# Side-chain chemistry of a nanobody against a Calycomorphotria hydatis protein

A surface that mixes acidic and hydrophobic side chains poses a double problem: a binder must cover the nonpolar patches without burying charges that lack a partner. The carboxypeptidase regulatory-like domain-containing protein from Calycomorphotria hydatis presented such a site. All structures and outcomes here were predicted by a model, and none was measured.

Target sequence: MLKRSPIPLLLLTVLIGCQSSDQPPLVPVSGVVSLDGKPLEGVSLQFSPVAGGRPSFGMTEANGMYELIYVREEKGATPGQHDVTLMKEGPAPGVTEEDMADGEFPTVEIIPEKYFGEEAIQVTVAGNTQVINFELTSD

Starting nanobody: QVQLQESGGGLVQPGGSLRLSCAASGSIFFANAMGWYRQAPGKQREPVAISFLGGDIIYAEPVKGRFTISRDNAQNKVYLQMNSLKPEDTAVYYCWLRHRLLGINSWGQGTQVTVSS

A model of the two together, with the target as the first chain:
């Protein structure tokens, strides 16, 4: 005869497995981006977890300050090491309306090229809250 | 994975005004550029106004002084205020967005603007 009460094992499996995996831990992150000692407005930031997973994004305001967003209502970044990409771009000099017709056009990158290569930025996100400043230099 | 929803198009008489709105949906934040393009029948799609994240704005010459772009970076919305409309402004107006870090270059479905007496 089949045991009519195998539910203790199934209930334990269902109760244990579902709730703890739905919410990633997030650390609120903010800071300032500067270039050559001057706060830099309009920089987009991406924090990409080295271990994989969803990146976090930020944008600097007029005073160079940023705050990371993970999803619509969730702020911060997951704990661990992140590759950080900073970009600020505008239209290249001399771009015409014809050059822009298909939504593909030359742009100028304001962030120094070394931060996309030899001086690429990696940070560790840890703790309850974190302030991470980016003091960039042209040279 | 990014959807752009335009609104505010319609029929208007010469000299009139319209306000276009566009909202970006999906998990996208802080697009590097947002703007408006238009396409009249039998013509190539052309830029109208483009707003860069850092505040730089480009207007096409025919609309300077008549059209104003603005954006709400926190809500991923962009607006086009169109004043002193002329029959040559008649076109389908497309919202456009570029997110360089995510490699996104996306277009809305378009909204018809018709300027006719």
């Amino acid at each position: 005869m089949l045991k009519r009460s195998p539910i203790p094992l199934l209930l334990l499996t269902v109760l244990i497995g579902c709730q703890s995996s739905d919410q990633p831990p997030l650390v609120p992150v903010s800071g300032v981006v500067s270039l050559d000692g001057k706060p830099l407005e309009g920089v987009s930031l991406q924090f990409s977890p080295v271990a994989g997973g969803r990146p976090s994004f930020g944008m600097t305001e007029a005073n160079g300050m940023y705050e990371l967003i993970y999803v619509r209502e969730e702020k911060g970044a997951t704990p661990g090491q992140h590759d950080v990409t900073l970009m600020k771009e505008g239209p290249a000099p001399g771009v015409t309306e014809e050059d822009m017709a298909d939504g593909e056009f030359p742009t100028v990158e304001i962030i120094p090229e070394k931060y996309f290569g030899e001086e690429a930025i990696q940070v560790t996100v840890a703790g309850n809250t974190q302030v991470i400043n980016f003091e960039l230099t042209s040279d | 994975q990014v959807q752009l929803q335009e609104s505010g198009g319609g029929l208007v008489q010469p000299g009139g005004s319209l306000r276009l709105s566009c909202a970006a949906s999906g998990s996208i934040f802080f697009a590097n550029a947002m703007g408006w393009y238009r396409q009249a029948p039998g013509k190539q799609r052309e830029p109208v106004a483009i707003s860069f994240l850092g505040g730089d704005i480009i207007y096409a010459e025919p609309v300077k002084g008549r059209f104003t772009i603005s954006r709400d970076n926190a809500q991923n919305k962009v607006y086009l205020q169109m004043n002193s409309l002329k029959p040559e402004d008649t076109a389908v107006y497309y919202c456009w967005l570029r997110h360089r870090l995510l490699g996104i270059n996306s277009w809305g479905q378009g909204t018809q603007v018709t300027v006719s007496s």

Numbering ran sequentially along each chain, without an antibody scheme. Each step mutated the binder, beginning from the best design so far.

## The three loops and the target's strands

The first step combined L53M in CDR2 with R100M in CDR3, and computed binding went down. Methionine at binder position 100 still touched target M87 and E89, but lost arginine's salt bridges to E89 and E109. Position 53 stayed against target M59. The lost charge may have contributed, although the mutations were not tested separately.

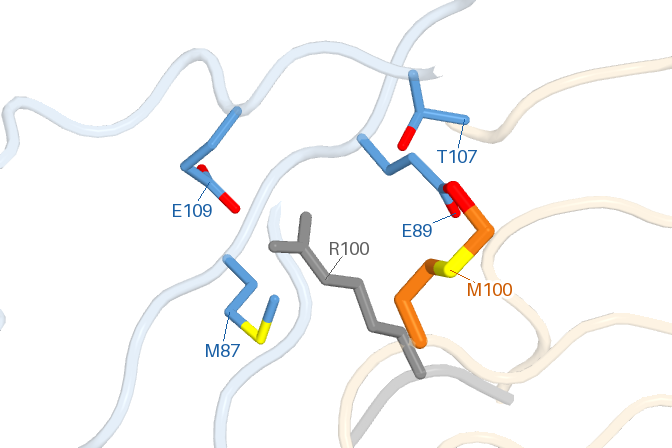
R100M is shown beside target M87, E89 and E109, with the old side chain gray, the new one orange and target residues blue. Each close-up shows one of several predicted models, with close polar atoms joined by dashes; the text goes by what most predictions agree on, which may be fewer bonds.

Computed binding also fell with F30S in CDR1 and R98W in CDR3. The binder's phenylalanine had covered target F57, G58, M59 and I69, whereas serine only grazed M59. Tryptophan exchanged a salt bridge to target E89 for contact with F105, and the pose shifted. Either loss could have mattered.

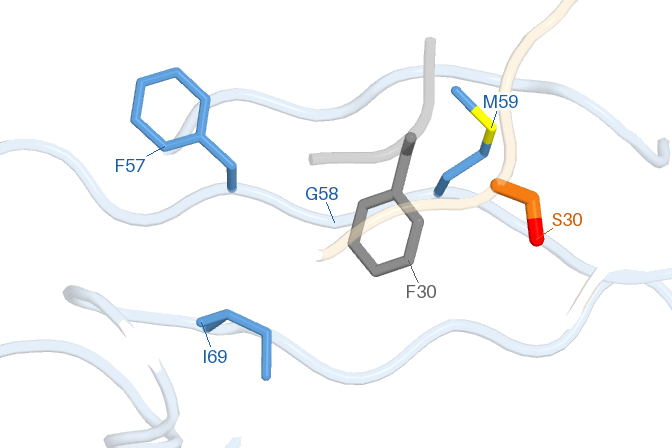
F30S is shown with target F57, G58, M59 and I69.

N32G in CDR1 with L101R in CDR3 left computed binding about level, and neither was kept. Glycine gave up a hydrogen bond to target S44. Arginine left leucine's patch around target S44 and M87 to pair with E113 and touch F116, so gains and losses may have cancelled.

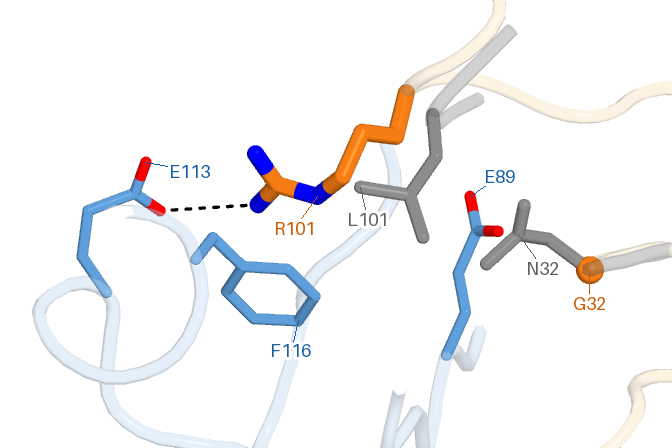
L101R and N32G are shown near target E89, E113 and F116, with the old binder laid onto the new pose.

Three CDR2 mutations, L53F, D56E and Y59S, lowered computed binding. Phenylalanine retained target M59 but lost S44, the longer glutamate reached target P91, and serine gave up a faint contact with target E97. These modest changes offered no clear explanation.

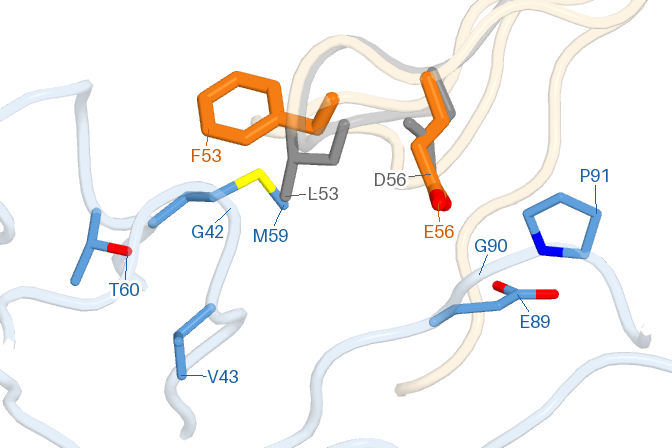
L53F and D56E are shown with target G42, M59, G90 and P91.

With R100G and L101S in CDR3, computed binding went down. The salt bridges to target E89 and E109 vanished, as did leucine's packing against target S44, Q46, T85 and M87. Two such small residues probably left this surface poorly covered, and the starting design remained in place.

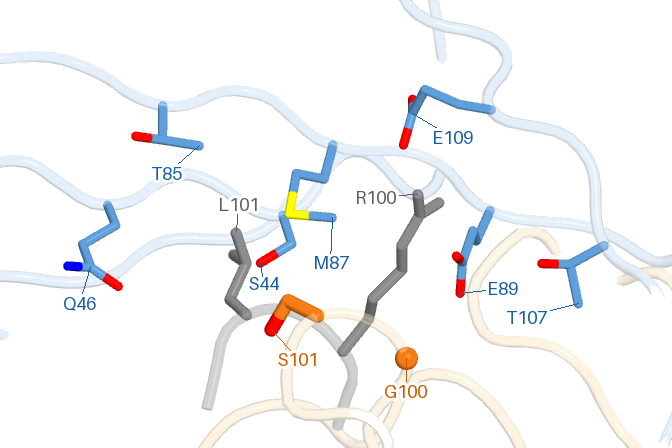
R100G and L101S are shown with target S44, Q46, M87, E89 and E109.

## CDR1, CDR2 and the rim of the site

S27E and F29Y in CDR1, together with I50M in CDR2, raised computed binding and were carried forward. Glutamate formed a salt bridge with target R54. Tyrosine kept a ring against target F57 and I69 and added a hydrogen bond to the backbone of R72, while methionine retained target F105 but lost M100. The new polar contacts plausibly helped, though no mutation could be credited alone.

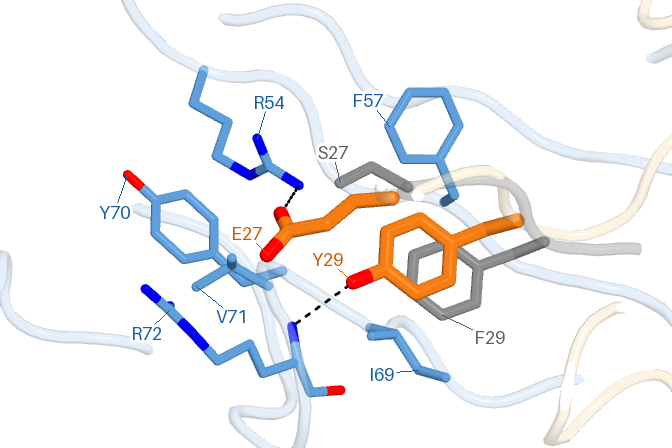
F29Y and S27E are shown with target R54, F57, I69 and R72.

The next step introduced N32L and L53R, and computed binding went up, making this the best design so far. Leucine replaced the hydrogen bond to target S44 with packing against G42 and M59. Arginine touched the same pair and formed a salt bridge with target E61. The binder also shifted, bringing its framework Y37 onto target F105 and separating its E27 from target R54, so the gain may have been spread across the interface.

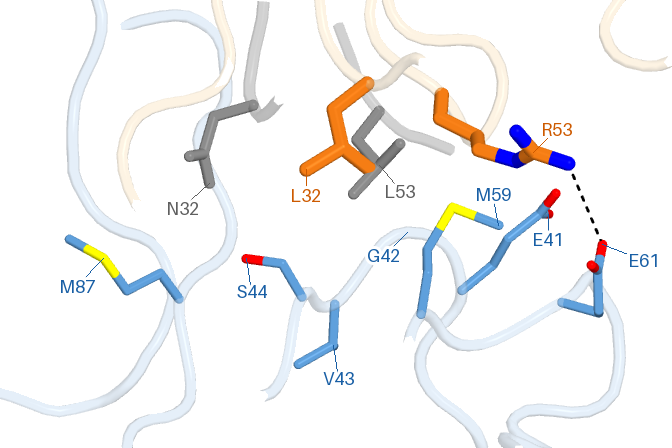
L53R and N32L are shown with target G42, S44, M59 and E61.

## The surface around target G42, M87 and E89

Computed binding dropped sharply with R53L and L101F. Restoring leucine removed the salt bridge to target E61, while phenylalanine kept target Q46, T85 and M87 but lost S44 and L45. The pose moved and binder L32 left target G42 and M59, suggesting that the previous rearrangement had been partly undone.

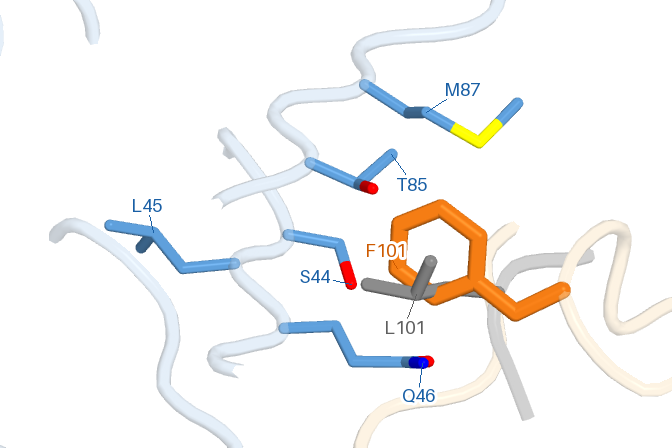
L101F is shown with target S44, L45, Q46, T85 and M87.

L32W with R98I also sent computed binding far down. In a shifted pose, tryptophan lay against target E89, G90 and F105 instead of G42 and M59, and hydrogen-bonded to the E89 backbone. Isoleucine could not replace arginine's salt bridge to that glutamate. Covering an acid while removing its partner may have been costly.

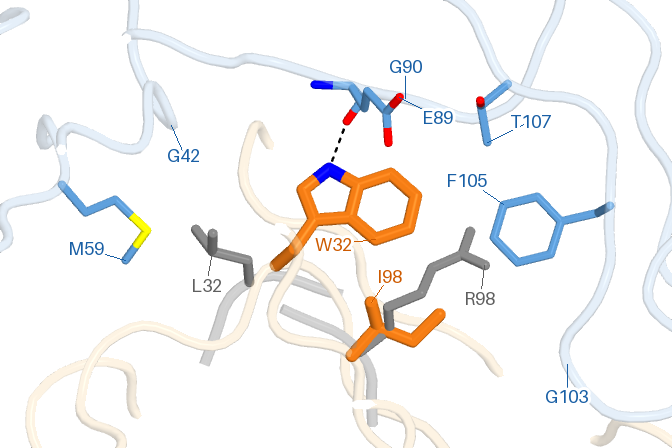
L32W and R98I are shown with target G42, M59, E89 and F105.

M50I, R98W and R100G together produced a large fall in computed binding. Binder M50 had touched target F105 and T107, and both arginines had met target E89. The variant could not be placed reliably, so its contacts were unknown, but removing two positive charges beside an acidic surface was a plausible cause.

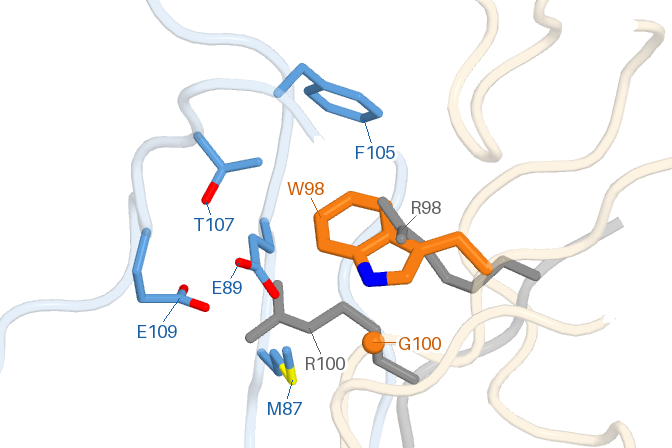
R98W and R100G are shown with target M87, E89, F105 and E109.

After L32M, R53K and L101I, computed binding went down steeply. Lysine preserved arginine's contacts, including the salt bridge to target E61. Methionine, however, moved from target G42 and M59 to K88 and E89, and the β-branched isoleucine lost target Q46, T85 and M87 while gaining F57. Conserving charge and hydrophobicity was apparently insufficient when shapes changed.

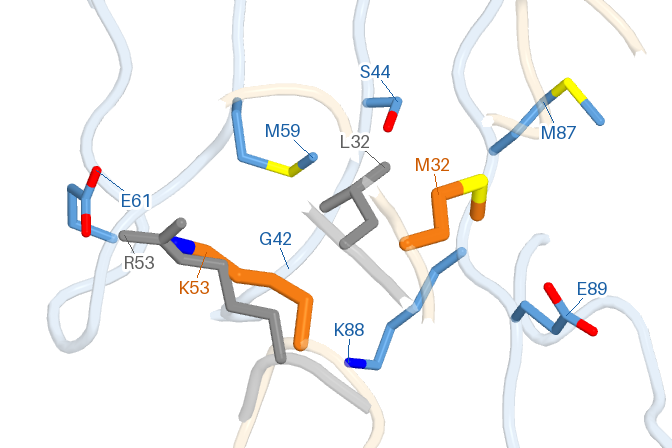
R53K and L32M are shown with target G42, M59, E61, K88 and E89.

F30L, R53F and L101K greatly reduced computed binding. Neither the new leucine nor the lysine held a stable contact, giving up their predecessors' packing around target F57 and M87, respectively. Phenylalanine at binder position 53 retained only target M59, and the pose shifted. All three loops lost contacts, so the cost could not be assigned to one.

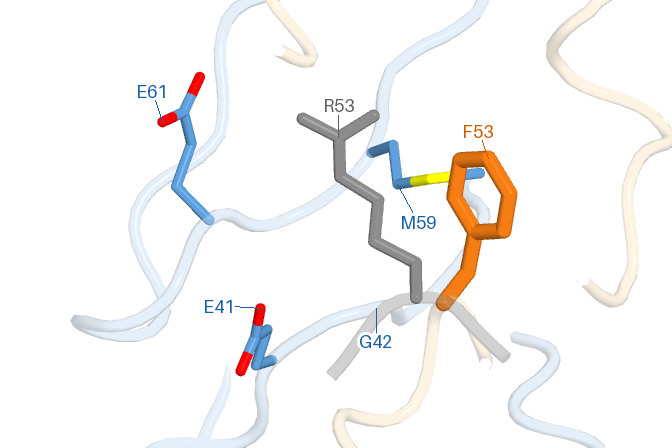
R53F is shown with target E41, G42, M59 and E61.

## CDR2 between target E41 and P91

Computed binding went down with Y29M and F52V. Methionine maintained the contact with target I69, but valine reached only target E89, where phenylalanine had also covered G90, P91 and T107. Losing this broad ring contact probably hurt, even though binder R53 gained a salt bridge to target E41.

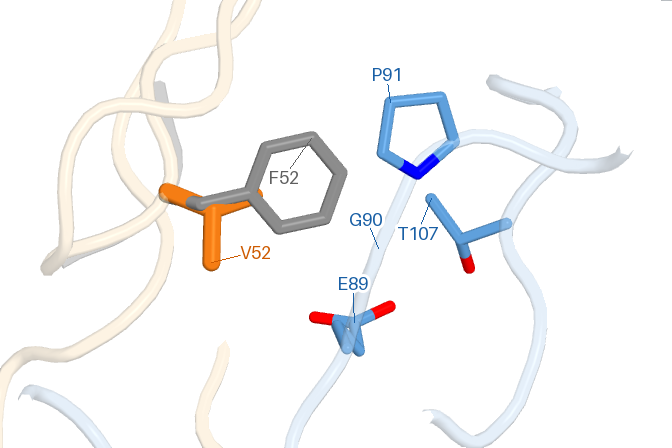
F52V is shown with target E89, G90, P91 and T107.

With L32Y and R53V, computed binding went up, and both were retained. Valine sat against target E41 and G42 without the salt bridge to E61, and tyrosine made no persistent target contact. Nearby, binder Y29, F30 and A31 gained contacts with target F57, S44 and G42, respectively. The mutated residues' own contacts did not explain the gain, which may have come from CDR1 settling differently.

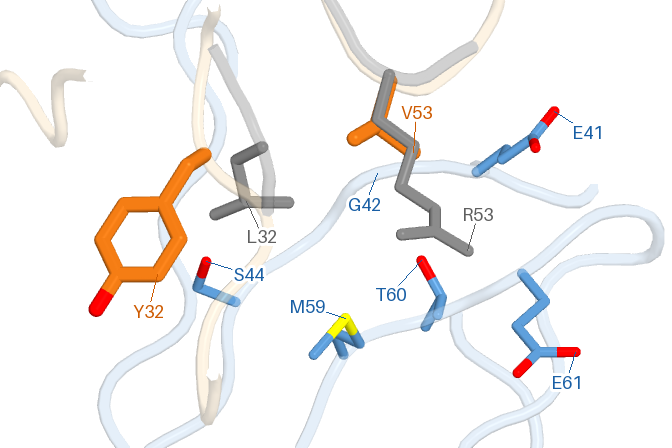
R53V and L32Y are shown with target E41, G42, M59 and E61.

F52R, D56V and R98N drove computed binding far down. Binder F52 and D56 had both rested on target P91, while binder R98 had paired with target E89 and hydrogen-bonded to T107. No dependable pose emerged, so a cost from losing the ring and the salt bridge could only be inferred.

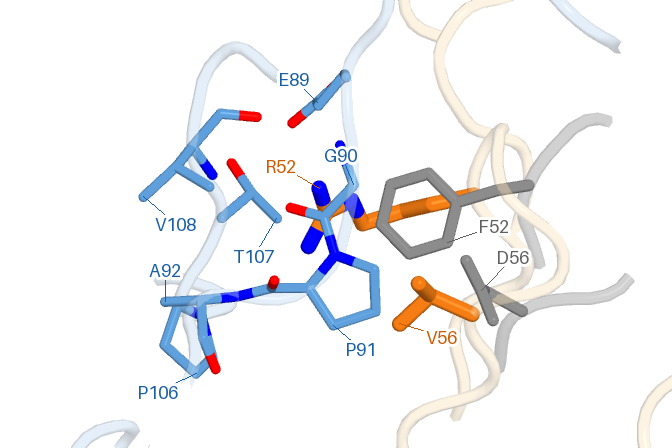
F52R and D56V are shown near target E89, G90, P91 and T107, with the variant laid onto the earlier design's pose.

## The interface as a whole

The best design overall carried S27E, F29Y, N32Y, I50M and L53V relative to the start. Its computed binding was far higher, and its interface was predicted with confidence.

Final nanobody: QVQLQESGGGLVQPGGSLRLSCAASGEIYFAYAMGWYRQAPGKQREPVAMSFVGGDIIYAEPVKGRFTISRDNAQNKVYLQMNSLKPEDTAVYYCWLRHRLLGINSWGQGTQVTVSS

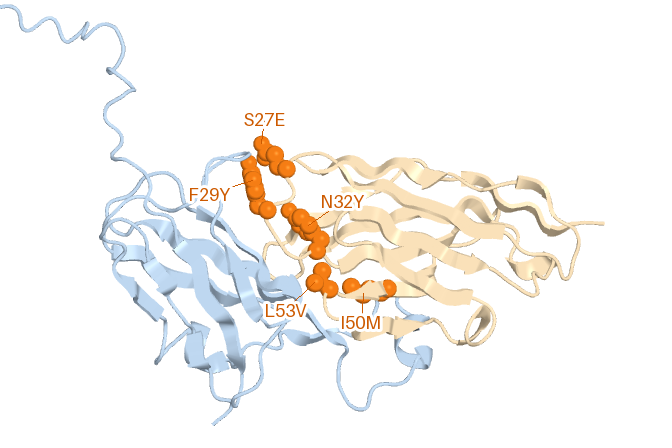
The final complex is shown with the target pale blue, the binder pale orange and side chains that differ from the start as orange spheres.

The predictions favored aromatic rings at binder positions 29 and 30 against target F57, and at position 52 across target G90 and P91. Binder Y37, P47, M50, I58 and W96 formed a largely hydrophobic surround for target F105. In CDR3, the favored residues were R98, paired with target E89, R100, which ended up packing there without its original salt bridges, and L101 against target M87 and F116. Binder positions 32 and 53 were best judged together, with tyrosine and valine the preferred combination.

The predictions argued against replacing binder F30, F52, R98 or R100, since every step that did so lowered computed binding, although always alongside other mutations. They also cautioned against assuming that similar side chains are interchangeable. Salt bridges to target R54 and E61 appeared dispensable, and the models instead favored well-fitted cover for the hydrophobic patches, with an arginine kept beside target E89.